The target was the toxin YoeB from Nitrospirota, or possibly one domain of it, a member of a family of bacterial ribonucleases. Its site spanned helices, strands and nearby loops, mixing hydrophobic and charged side chains.

The target sequence was: MTEICTTATFDELFLKLPKKIQAKTEEKTRLFRENHFNPILRTEKLHPRGHDVWSFRVDVHYRIVFKFTGKDTVEFRFVGHYNQIYDYNIFRE

The starting binder was an antibody Fv: VH: QVQLQQSGAELVRPGTSVKVSCKASGYTFTDYLMQWIKQRPGQGLEWIGVINPLKGKIDYNANFKGKATLTADKSSSIVYMQLSSLTSDDSAVYFCARIQPVLGEIKSYWGQGTTLTVSS VL: DVVMTQTPLSLPVSLGDQASISCSSSQSLLSSNGYTFLHWYLQKPGQSPKLLIYKVSNRASGVPDRFSGSGSGTYFTLKISRVEAEDLGVYFCSQSNLRTMTFGGGTKLEIK

Backbone model:
């Protein structure tokens, strides 16, 4: 099982999402905990790849961006529309 | 591992100010809010306020506006709480804590506490 | 501001007893998004508080399954099915949001 921590920025973004998207995010996060590479999630590493920052799909428009912080531990850094991902400092160390 | 290390005990006189520090390690300092909590001897927990170290945004408990001032030093990963115009009512143990879960699994991280004694 | 009220103030028990602690809030803790940010902490003598239960009913990592949380709206309960010596201390409920946090007055779980 993957352990998830959420950043202050993630929490703020999550609570501003439409309620239906919040529910979908919780559903996809449950799948993510069981297997963070579940094919439904379409988990992918973001460029530049050297930062080890990844995303997965909440739905066709919405993404979660995360970084691995340990073997089975991740830090969720962003949730929102895919057009907004790079408006945030997601590659920070 | 996440650690919050607070500055040592303070013995101060009424009417002065004191600045308590909380050094964070084991995580990205600017990604998480930092809380401050007061506990007087034999009493419950009282929330003082919270700082977002990234944005510098602070929210205070109304009872502590004008009493407490929170600041953060990003370069050293230290949050400070300054208490002003000290009285005996300010004698307490003060904790910093990282308590910020909405979606994920919660791990609550607390400093060891800083004892402040205000004596005449 | 949300006022959190705990009962009882003191709860004397024998080891092996079931214990129940109540927490009520001056207004509903159900957010517009369907979340209830109601948490329970245990503070043992000389220690910092430690999280037991988050968001009403979720046990924090390493918390034994003899601890359970329940409730909704304005009334919440922490139960310990079989009290052990390590469970003694002061229990606090708390509520939070992005801007504020408040705590209940505490319940001391102690030996009869």
């Amino acid at each position: 099982m993957t352990e998830i921590c959420t950043t202050a920025t993630f929490d703020e973004l999550f609570l501003k999402l439409p309620k239906k998207i919040q529910a979908k995010t919780e559903e996809k996060t449950r799948l993510f905990r069981e297997n963070h590479f579940n094919p439904i999630l379409r988990t992918e590493k973001l460029h530049p790849r050297g930062h080890d920052v990844w995303s997965f799909r909440v739905d066709v428009h919405y993404r979660i961006v995360f970084k691995f912080t340990g073997k089975d531990t991740v830090e969720f850094r962003f949730v929102g529309h895919y057009n907004q991902i790079y408006d945030y400092n997601i590659f920070r160390e | 591992q996440v650690q919050l290390q607070q500055s040592g005990a303070e013995l101060v006189r009424p009417g002065t100010s004191v600045k308590v520090s909380c050094k964070a390690s084991g995580y990205t300092f600017t990604d998480y809010l930092m809380q401050w909590i007061k506990q007087r001897p034999g009493q419950g927990l009282e929330w003082i306020g919270v700082i977002n170290p990234l944005k510098g945004k602070i929210d205070y408990n109304a009872n502590f506006k004008g009493k407490a001032t929170l600041t953060a030093d990003k370069s050293s990963s230290i949050v400070y709480m300054q208490l002003s115009s000290l009285t005996s009512d300010d004698s307490a143990v003060y904790f910093c804590a990282r308590i910020q879960p909405v979606l994920g699994e919660i791990k609550s991280y607390w400093g060891q506490g800083t004892t402040l004694t205000v004596s005449s | 501001d949300v006022v959190m009220t705990q009962t009882p103030l003191s709860l004397p028990v024998s080891l092996g007893d079931q214990a129940s602690i109540s927490c009520s809030s001056s207004q509903s803790l159900l957010s517009s998004n369907g979340y209830t940010f109601l948490h329970w902490y245990l503070q043992k003598p000389g220690q910092s508080p430690k999280l037991l239960i988050y968001k009403v009913s979720n046990r924090a990592s390493g918390v034994p399954d003899r601890f359970s949380g329940s409730g909704s709206g304005t009334y919440f309960t922490l139960k310990i099915s079989r009290v052990e010596a390590e469970d003694l201390g002061v229990y606090f409920c708390s509520q939070s949001n992005l801007r504020t946090m408040t705590f209940g007055g505490g319940t001391k779980l102690e030996i009869k």

Residues are numbered sequentially along each chain, not by an antibody convention. All structures and changes in binding described here were computed, and none was observed in an experiment.

At the outset, heavy-chain CDR-H3 lay against the target's Phe10, Phe14 and Leu15, CDR-H1 met Thr7, Ala8, Glu75 and Arg92, and the light chain reached Gln22 and Glu26. Each trial altered the incumbent, the best design so far, and was judged against it.

Trial 1 put tyrosine in place of heavy-chain Leu54, in CDR-H2, and predicted affinity was lower. The leucine had only grazed the target's Thr9, and the tyrosine made equally faint contact with Asn89. The larger ring found no real partner, though these contacts do not explain the loss.

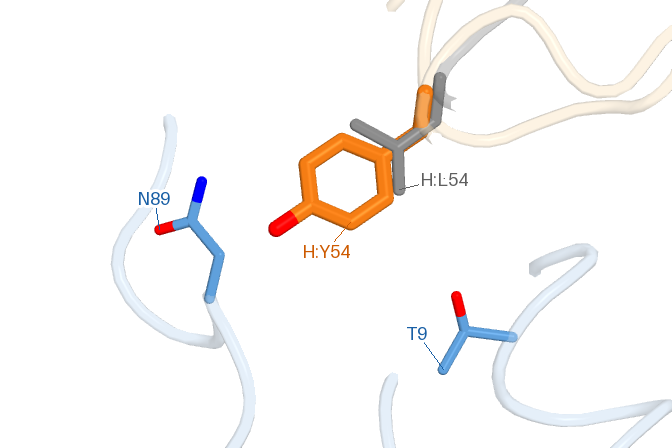
Tyrosine (orange) in place of heavy-chain Leu54 (gray), with the target's Thr9 and Asn89 in blue. These views use one predicted model apiece and draw its polar contacts as dashes; the description keeps to bonds found in a majority of the models.

Trial 2 combined arginine in place of heavy-chain Lys107, in CDR-H3, with leucine in place of light-chain Phe37, in CDR-L1. The pair was predicted to destabilize the complex. Arginine kept the lysine's salt bridge to the target's Glu3 and added packing against it, while neither residue at light-chain position 37 touched the target steadily. The contacts leave the cause unclear.

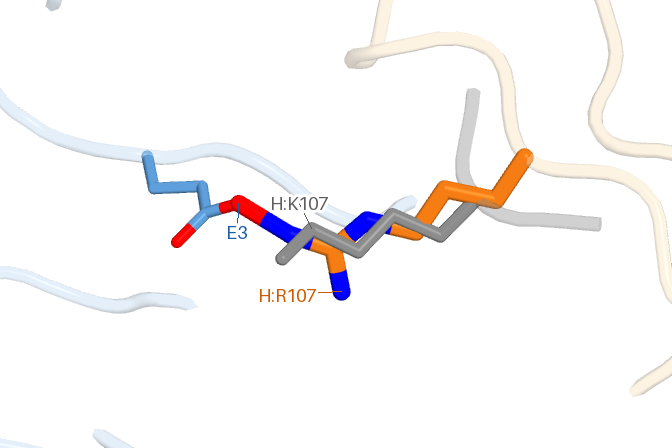
Arginine in place of heavy-chain Lys107, with the target's Glu3.

In trial 3, tyrosine in place of heavy-chain Glu105, in CDR-H3, brought a predicted gain. The glutamate had formed a backbone hydrogen bond with the target's Ile4, but its charge sat close to that of Glu3. Tyrosine gave up the bond and packed against Ile4, Thr29 and Arg33. Relief of repulsion and the broad surface of the ring probably both helped. This design became the incumbent.

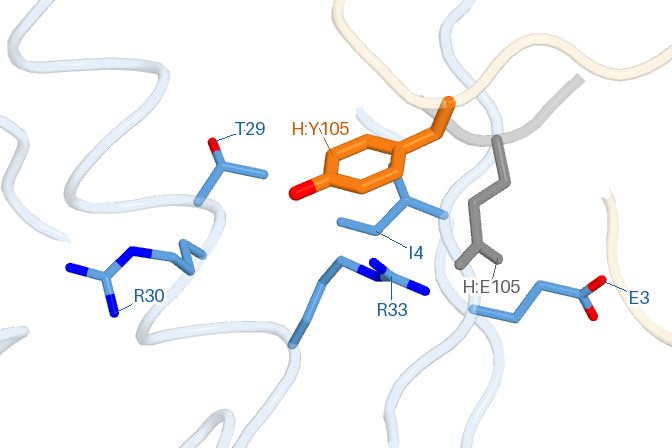
Tyrosine in place of heavy-chain Glu105, with the target's Glu3, Ile4, Thr29 and Arg33.

With threonine in place of heavy-chain Lys55, in CDR-H2, the design of trial 4 was less likely to bind, by the model. Lysine had formed a salt bridge with the target's Glu12, whereas the short, neutral threonine made no lasting contact. That charge pair therefore seemed worth keeping.

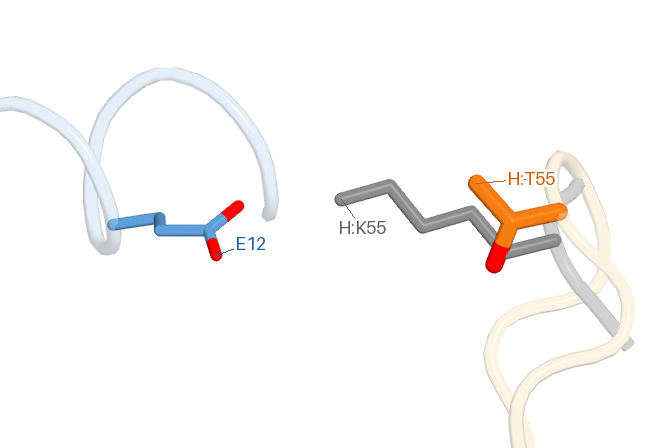
Threonine in place of heavy-chain Lys55, with the target's Glu12.

Trial 5 introduced glutamate in place of heavy-chain Asp31, in CDR-H1, and tyrosine in place of light-chain Arg99, in CDR-L3. Predicted affinity was higher. Glutamate retained the aspartate's packing on the target's Thr7 and Arg92, its backbone hydrogen bond with Ala8 and its salt bridge to Arg92. Longer by a methylene group, it also paired with Arg77, and packed against Glu75 where aspartate had shown an unfavorable meeting of charges. The tyrosine packed against the target's Glu12 and hydrogen-bonded to it, while the arginine had held no steady contact. Either replacement could have supplied the benefit, and both passed into the incumbent.

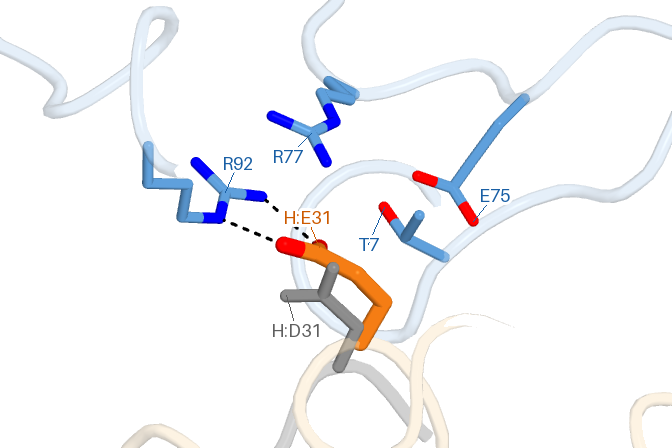
Glutamate in place of heavy-chain Asp31, with the target's Thr7, Glu75, Arg77 and Arg92.

Valine in place of light-chain Ser32, in CDR-L1, left predicted affinity essentially unchanged in trial 6. The serine's backbone had hydrogen-bonded to the target's Lys19, and valine made no persistent contact. The bond apparently mattered little, and the incumbent stood.

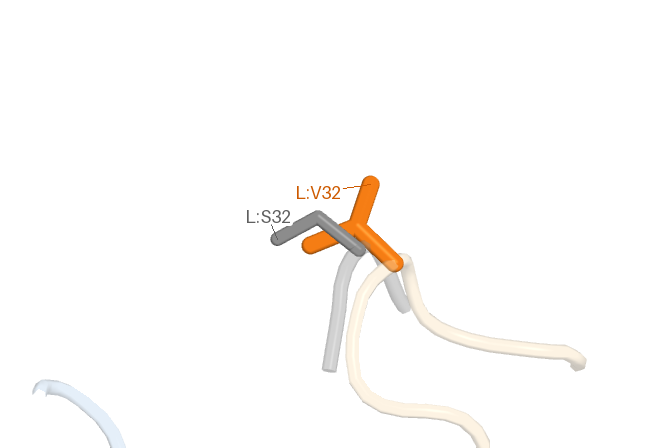
Valine in place of light-chain Ser32, with no target residue near enough to be drawn.

Trial 7 paired aspartate in place of heavy-chain Thr28, in CDR-H1, with serine in place of heavy-chain Leu103, in CDR-H3, for a predicted loss. Threonine had merely brushed the target's Glu75 and Arg77; aspartate formed a salt bridge with Arg77 but brought its charge near Glu75. Leucine had rested against the target's Thr6, Phe10, Phe14 and Glu26, whereas serine only touched and hydrogen-bonded to Thr6. Heavy-chain Val102 also came away from Phe14. Lost hydrophobic packing is a plausible cause, although the aspartate may have contributed.

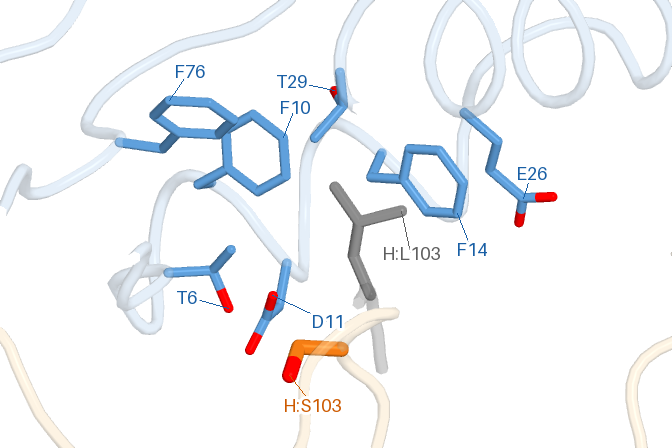
Serine in place of heavy-chain Leu103, with the target's Thr6, Phe10, Phe14 and Glu26.

Asparagine in place of heavy-chain Ile106, in CDR-H3, was predicted to stabilize the complex in trial 8. Isoleucine had made no steady contact. Asparagine, whose amide can both donate and accept hydrogen bonds, packed against the target's Thr6 and bonded to its side chain and backbone. Heavy-chain Gln100 gained contacts with the target's Ala8 and Asp11, and heavy-chain Glu31 packed against Arg77. The new polar anchor probably outweighed the disappearance of the salt bridge from heavy-chain Lys107 to Glu3. The replacement was carried forward.

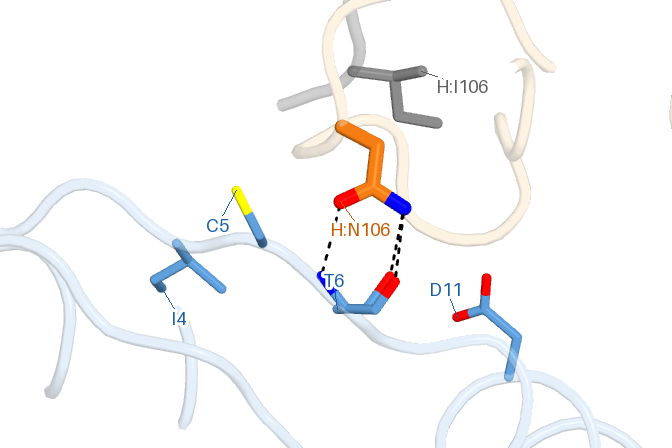
Asparagine in place of heavy-chain Ile106, with the target's Ile4, Cys5, Thr6 and Asp11.

In trial 9, tyrosine in place of heavy-chain Gln100, in CDR-H3, made no appreciable difference to predicted affinity. Glutamine had hydrogen-bonded to the target's Asp11 and the backbone of Thr6, and had packed on Ala8. Tyrosine kept only the packing, suggesting that those bonds added little net stability. Glutamine was retained.

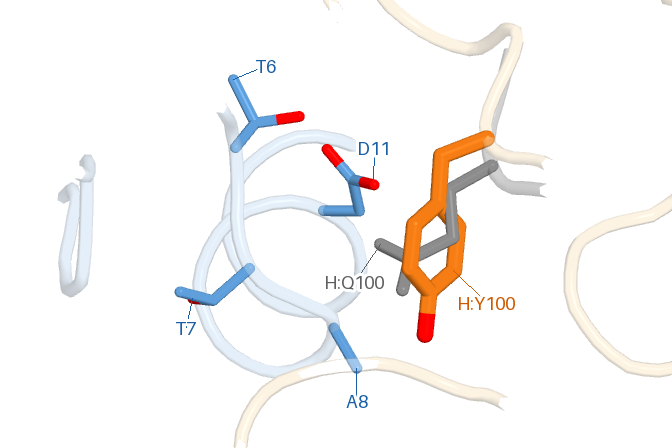
Tyrosine in place of heavy-chain Gln100, with the target's Thr6, Ala8 and Asp11.

Trial 10 set serine in place of heavy-chain Glu31 and proline in place of heavy-chain Asn106, and predicted affinity was much lower. Serine stayed in contact with the target's Thr7 and Ala8, but offered only a hydrogen bond to Arg92 where glutamate had formed salt bridges with Arg77 and Arg92. Proline, which has no hydrogen to donate, lost hold of Thr6. Heavy-chain Val102 and Leu103 shed some packing, and renewed contacts with the target's Glu3 evidently did not compensate. The cost could not be divided between the replacements.

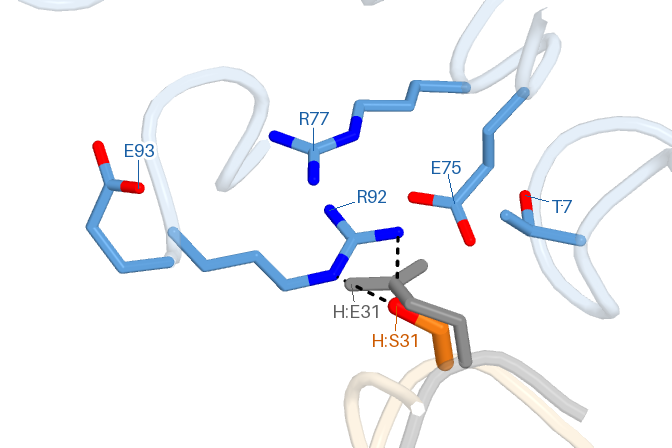
Serine in place of heavy-chain Glu31, with the target's Thr7, Glu75, Arg77 and Arg92.

Aspartate in place of heavy-chain Glu31, together with leucine in place of light-chain Phe37, gave a large predicted loss in trial 11. Aspartate preserved the salt bridges to the target's Arg77 and Arg92, but no longer packed against them or Glu75, whose like charge was again close. Phenylalanine had by now come to rest on the target's Leu15, a contact leucine did not make. Heavy-chain Asn106 also lost its bond to the Thr6 backbone, while polar contacts appeared at the target's Glu3 and Gln22. Neither replacement was isolated, but the salt bridges alone were evidently not enough.

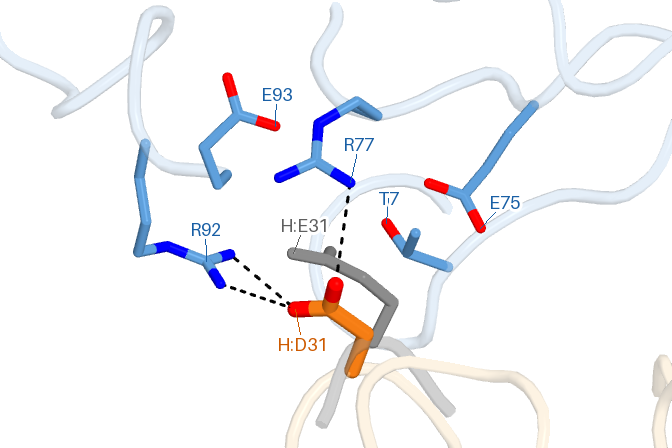
Aspartate in place of heavy-chain Glu31, with the target's Thr7, Glu75, Arg77 and Arg92.

Trial 12 placed tryptophan in place of heavy-chain Leu33, in CDR-H1, making the design less likely to bind, by the model. Both side chains packed on the target's Ala8. With tryptophan present, however, the target's Glu12 lost its salt bridge to heavy-chain Lys55 and its packing with light-chain Tyr99. The bulky indole may have crowded these neighbors out of position.

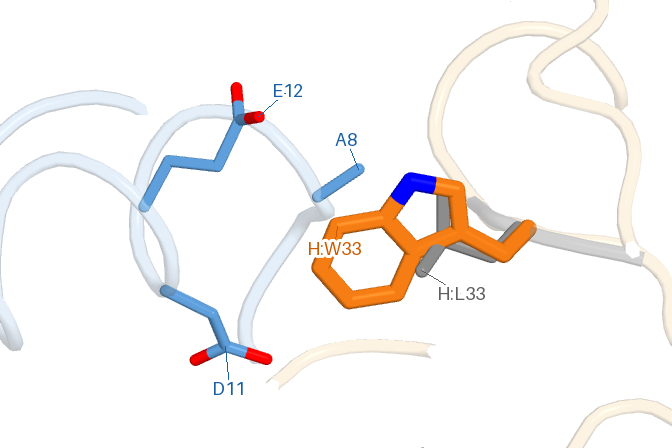
Tryptophan in place of heavy-chain Leu33, with the target's Ala8, Asp11 and Glu12.

Methionine in place of heavy-chain Tyr32, in CDR-H1, was predicted to destabilize the complex greatly in trial 13. Tyrosine had packed against the target's Cys5, Thr7 and Glu75 and hydrogen-bonded to Glu75. Methionine touched Thr6, Thr7 and Glu75 but could not supply that bond, which heavy-chain Thr28 took up instead. Heavy-chain Gln100 and Asn106 also lost contacts. A flexible, nonpolar chain seemed a poor substitute for a rigid ring bearing a hydroxyl.

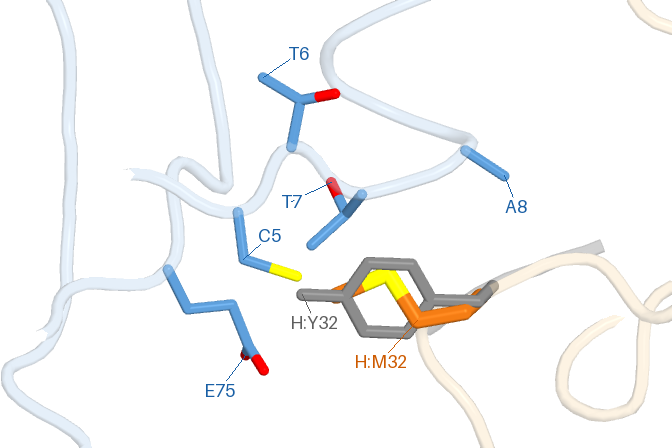
Methionine in place of heavy-chain Tyr32, with the target's Cys5, Thr6, Thr7 and Glu75.

In trial 14, with tryptophan in place of heavy-chain Tyr32, predicted affinity was far lower. The indole packed on the target's Cys5 and Thr6 and hydrogen-bonded to the Thr6 backbone, but abandoned Thr7 and Glu75. Heavy-chain Glu31 also parted from Arg77. Aromatic character was thus insufficient: taken with methionine, the result pointed to tyrosine's particular shape and its bond to Glu75.

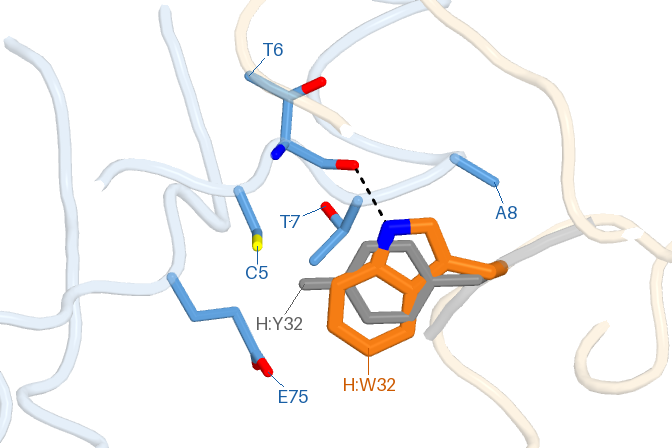
Tryptophan in place of heavy-chain Tyr32, with the target's Cys5, Thr6, Thr7 and Glu75.

Trial 15 put threonine in place of light-chain Asn33, in CDR-L1, and predicted affinity held about level. Both residues packed against the target's Gln22. Asparagine had hydrogen-bonded to the backbone of Leu15, while threonine bonded to Gln22, apparently an even exchange. The incumbent was kept.

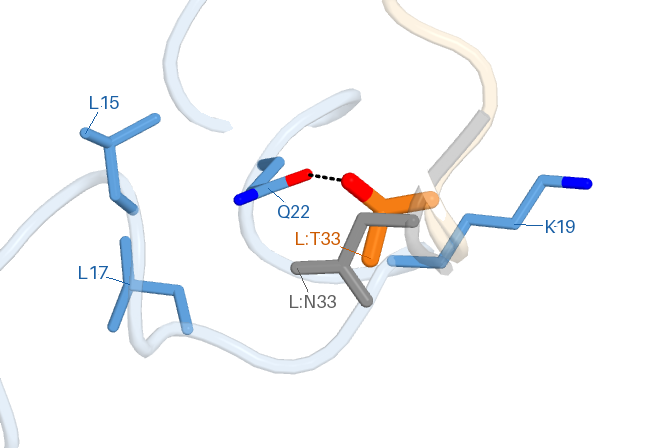
Threonine in place of light-chain Asn33, with the target's Leu15 and Gln22.

Leucine in place of heavy-chain Gln100, in trial 16, produced neither a clear predicted gain nor a loss. It kept none of the glutamine's contacts with the target's Thr6, Ala8 and Asp11. Like the earlier tyrosine, it suggested that this position contributed little despite its apparent involvement, and it was not adopted.

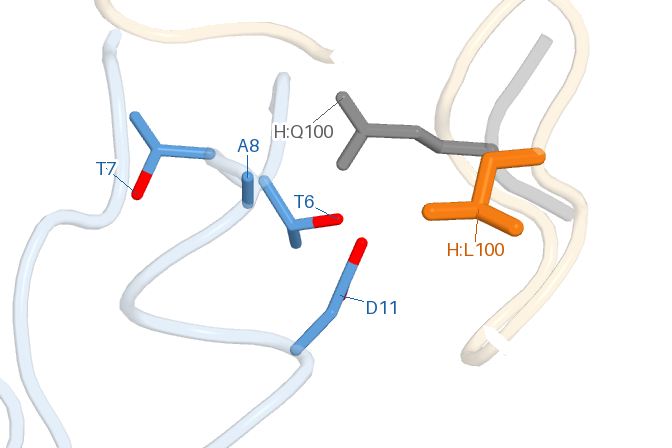
Leucine in place of heavy-chain Gln100, with the target's Thr6, Ala8 and Asp11.

Trial 17 introduced arginine in place of heavy-chain Tyr105, and the predicted loss was large. Arginine formed a salt bridge with the target's Glu3 but surrendered the ring's packing on Ile4, Thr29 and Arg33. Nearby, heavy-chain Val102 left the target's Leu15, and heavy-chain Asn106 left the Thr6 backbone. Since tyrosine had outperformed side chains of either charge, packing appeared to matter more here than complementing Glu3.

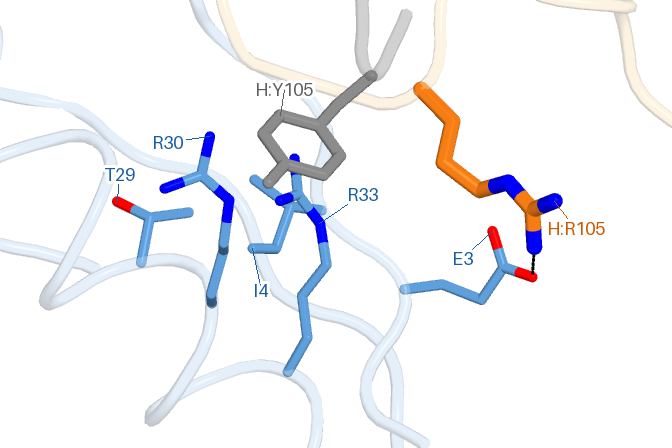
Arginine in place of heavy-chain Tyr105, with the target's Glu3, Ile4, Thr29 and Arg33.

The best design overall was the incumbent from trial 8, carrying heavy-chain Glu31, Tyr105 and Asn106 and light-chain Tyr99. Its predicted affinity was far higher than that of the starting antibody, and its interface was modelled with confidence.

Its sequences were: VH: QVQLQQSGAELVRPGTSVKVSCKASGYTFTEYLMQWIKQRPGQGLEWIGVINPLKGKIDYNANFKGKATLTADKSSSIVYMQLSSLTSDDSAVYFCARIQPVLGYNKSYWGQGTTLTVSS VL: DVVMTQTPLSLPVSLGDQASISCSSSQSLLSSNGYTFLHWYLQKPGQSPKLLIYKVSNRASGVPDRFSGSGSGTYFTLKISRVEAEDLGVYFCSQSNLYTMTFGGGTKLEIK

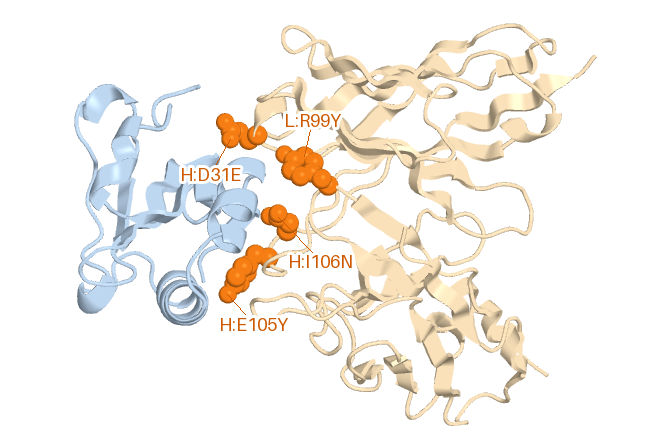
The final complex, with the target in pale blue, the binder in pale orange and the side chains that differ from the start as orange spheres.

The predictions favored a binder that combined close packing with well-placed polar groups. In the heavy chain, the clearest preferences were for tyrosine at 32, bonded to the target's Glu75; an aromatic ring at 105, against Ile4, Thr29 and Arg33; an amide at 106, bonded to Thr6; and a positive charge at 55, paired with Glu12. Support from combined replacements extended to a long acidic side chain at heavy-chain 31, reaching Arg77 and Arg92, and a hydrophobic one at heavy-chain 103, against Phe10 and Phe14. The same qualification applied to light-chain Tyr99 beside the target's Glu12 and light-chain Phe37 beside Leu15.

Heavy-chain position 100 and light-chain positions 32 and 33 tolerated the replacements tried. The predictions disfavored large rings at heavy-chain positions 33 and 54, methionine or tryptophan at heavy-chain 32, and trading packed surface for a salt bridge to the target's Glu3.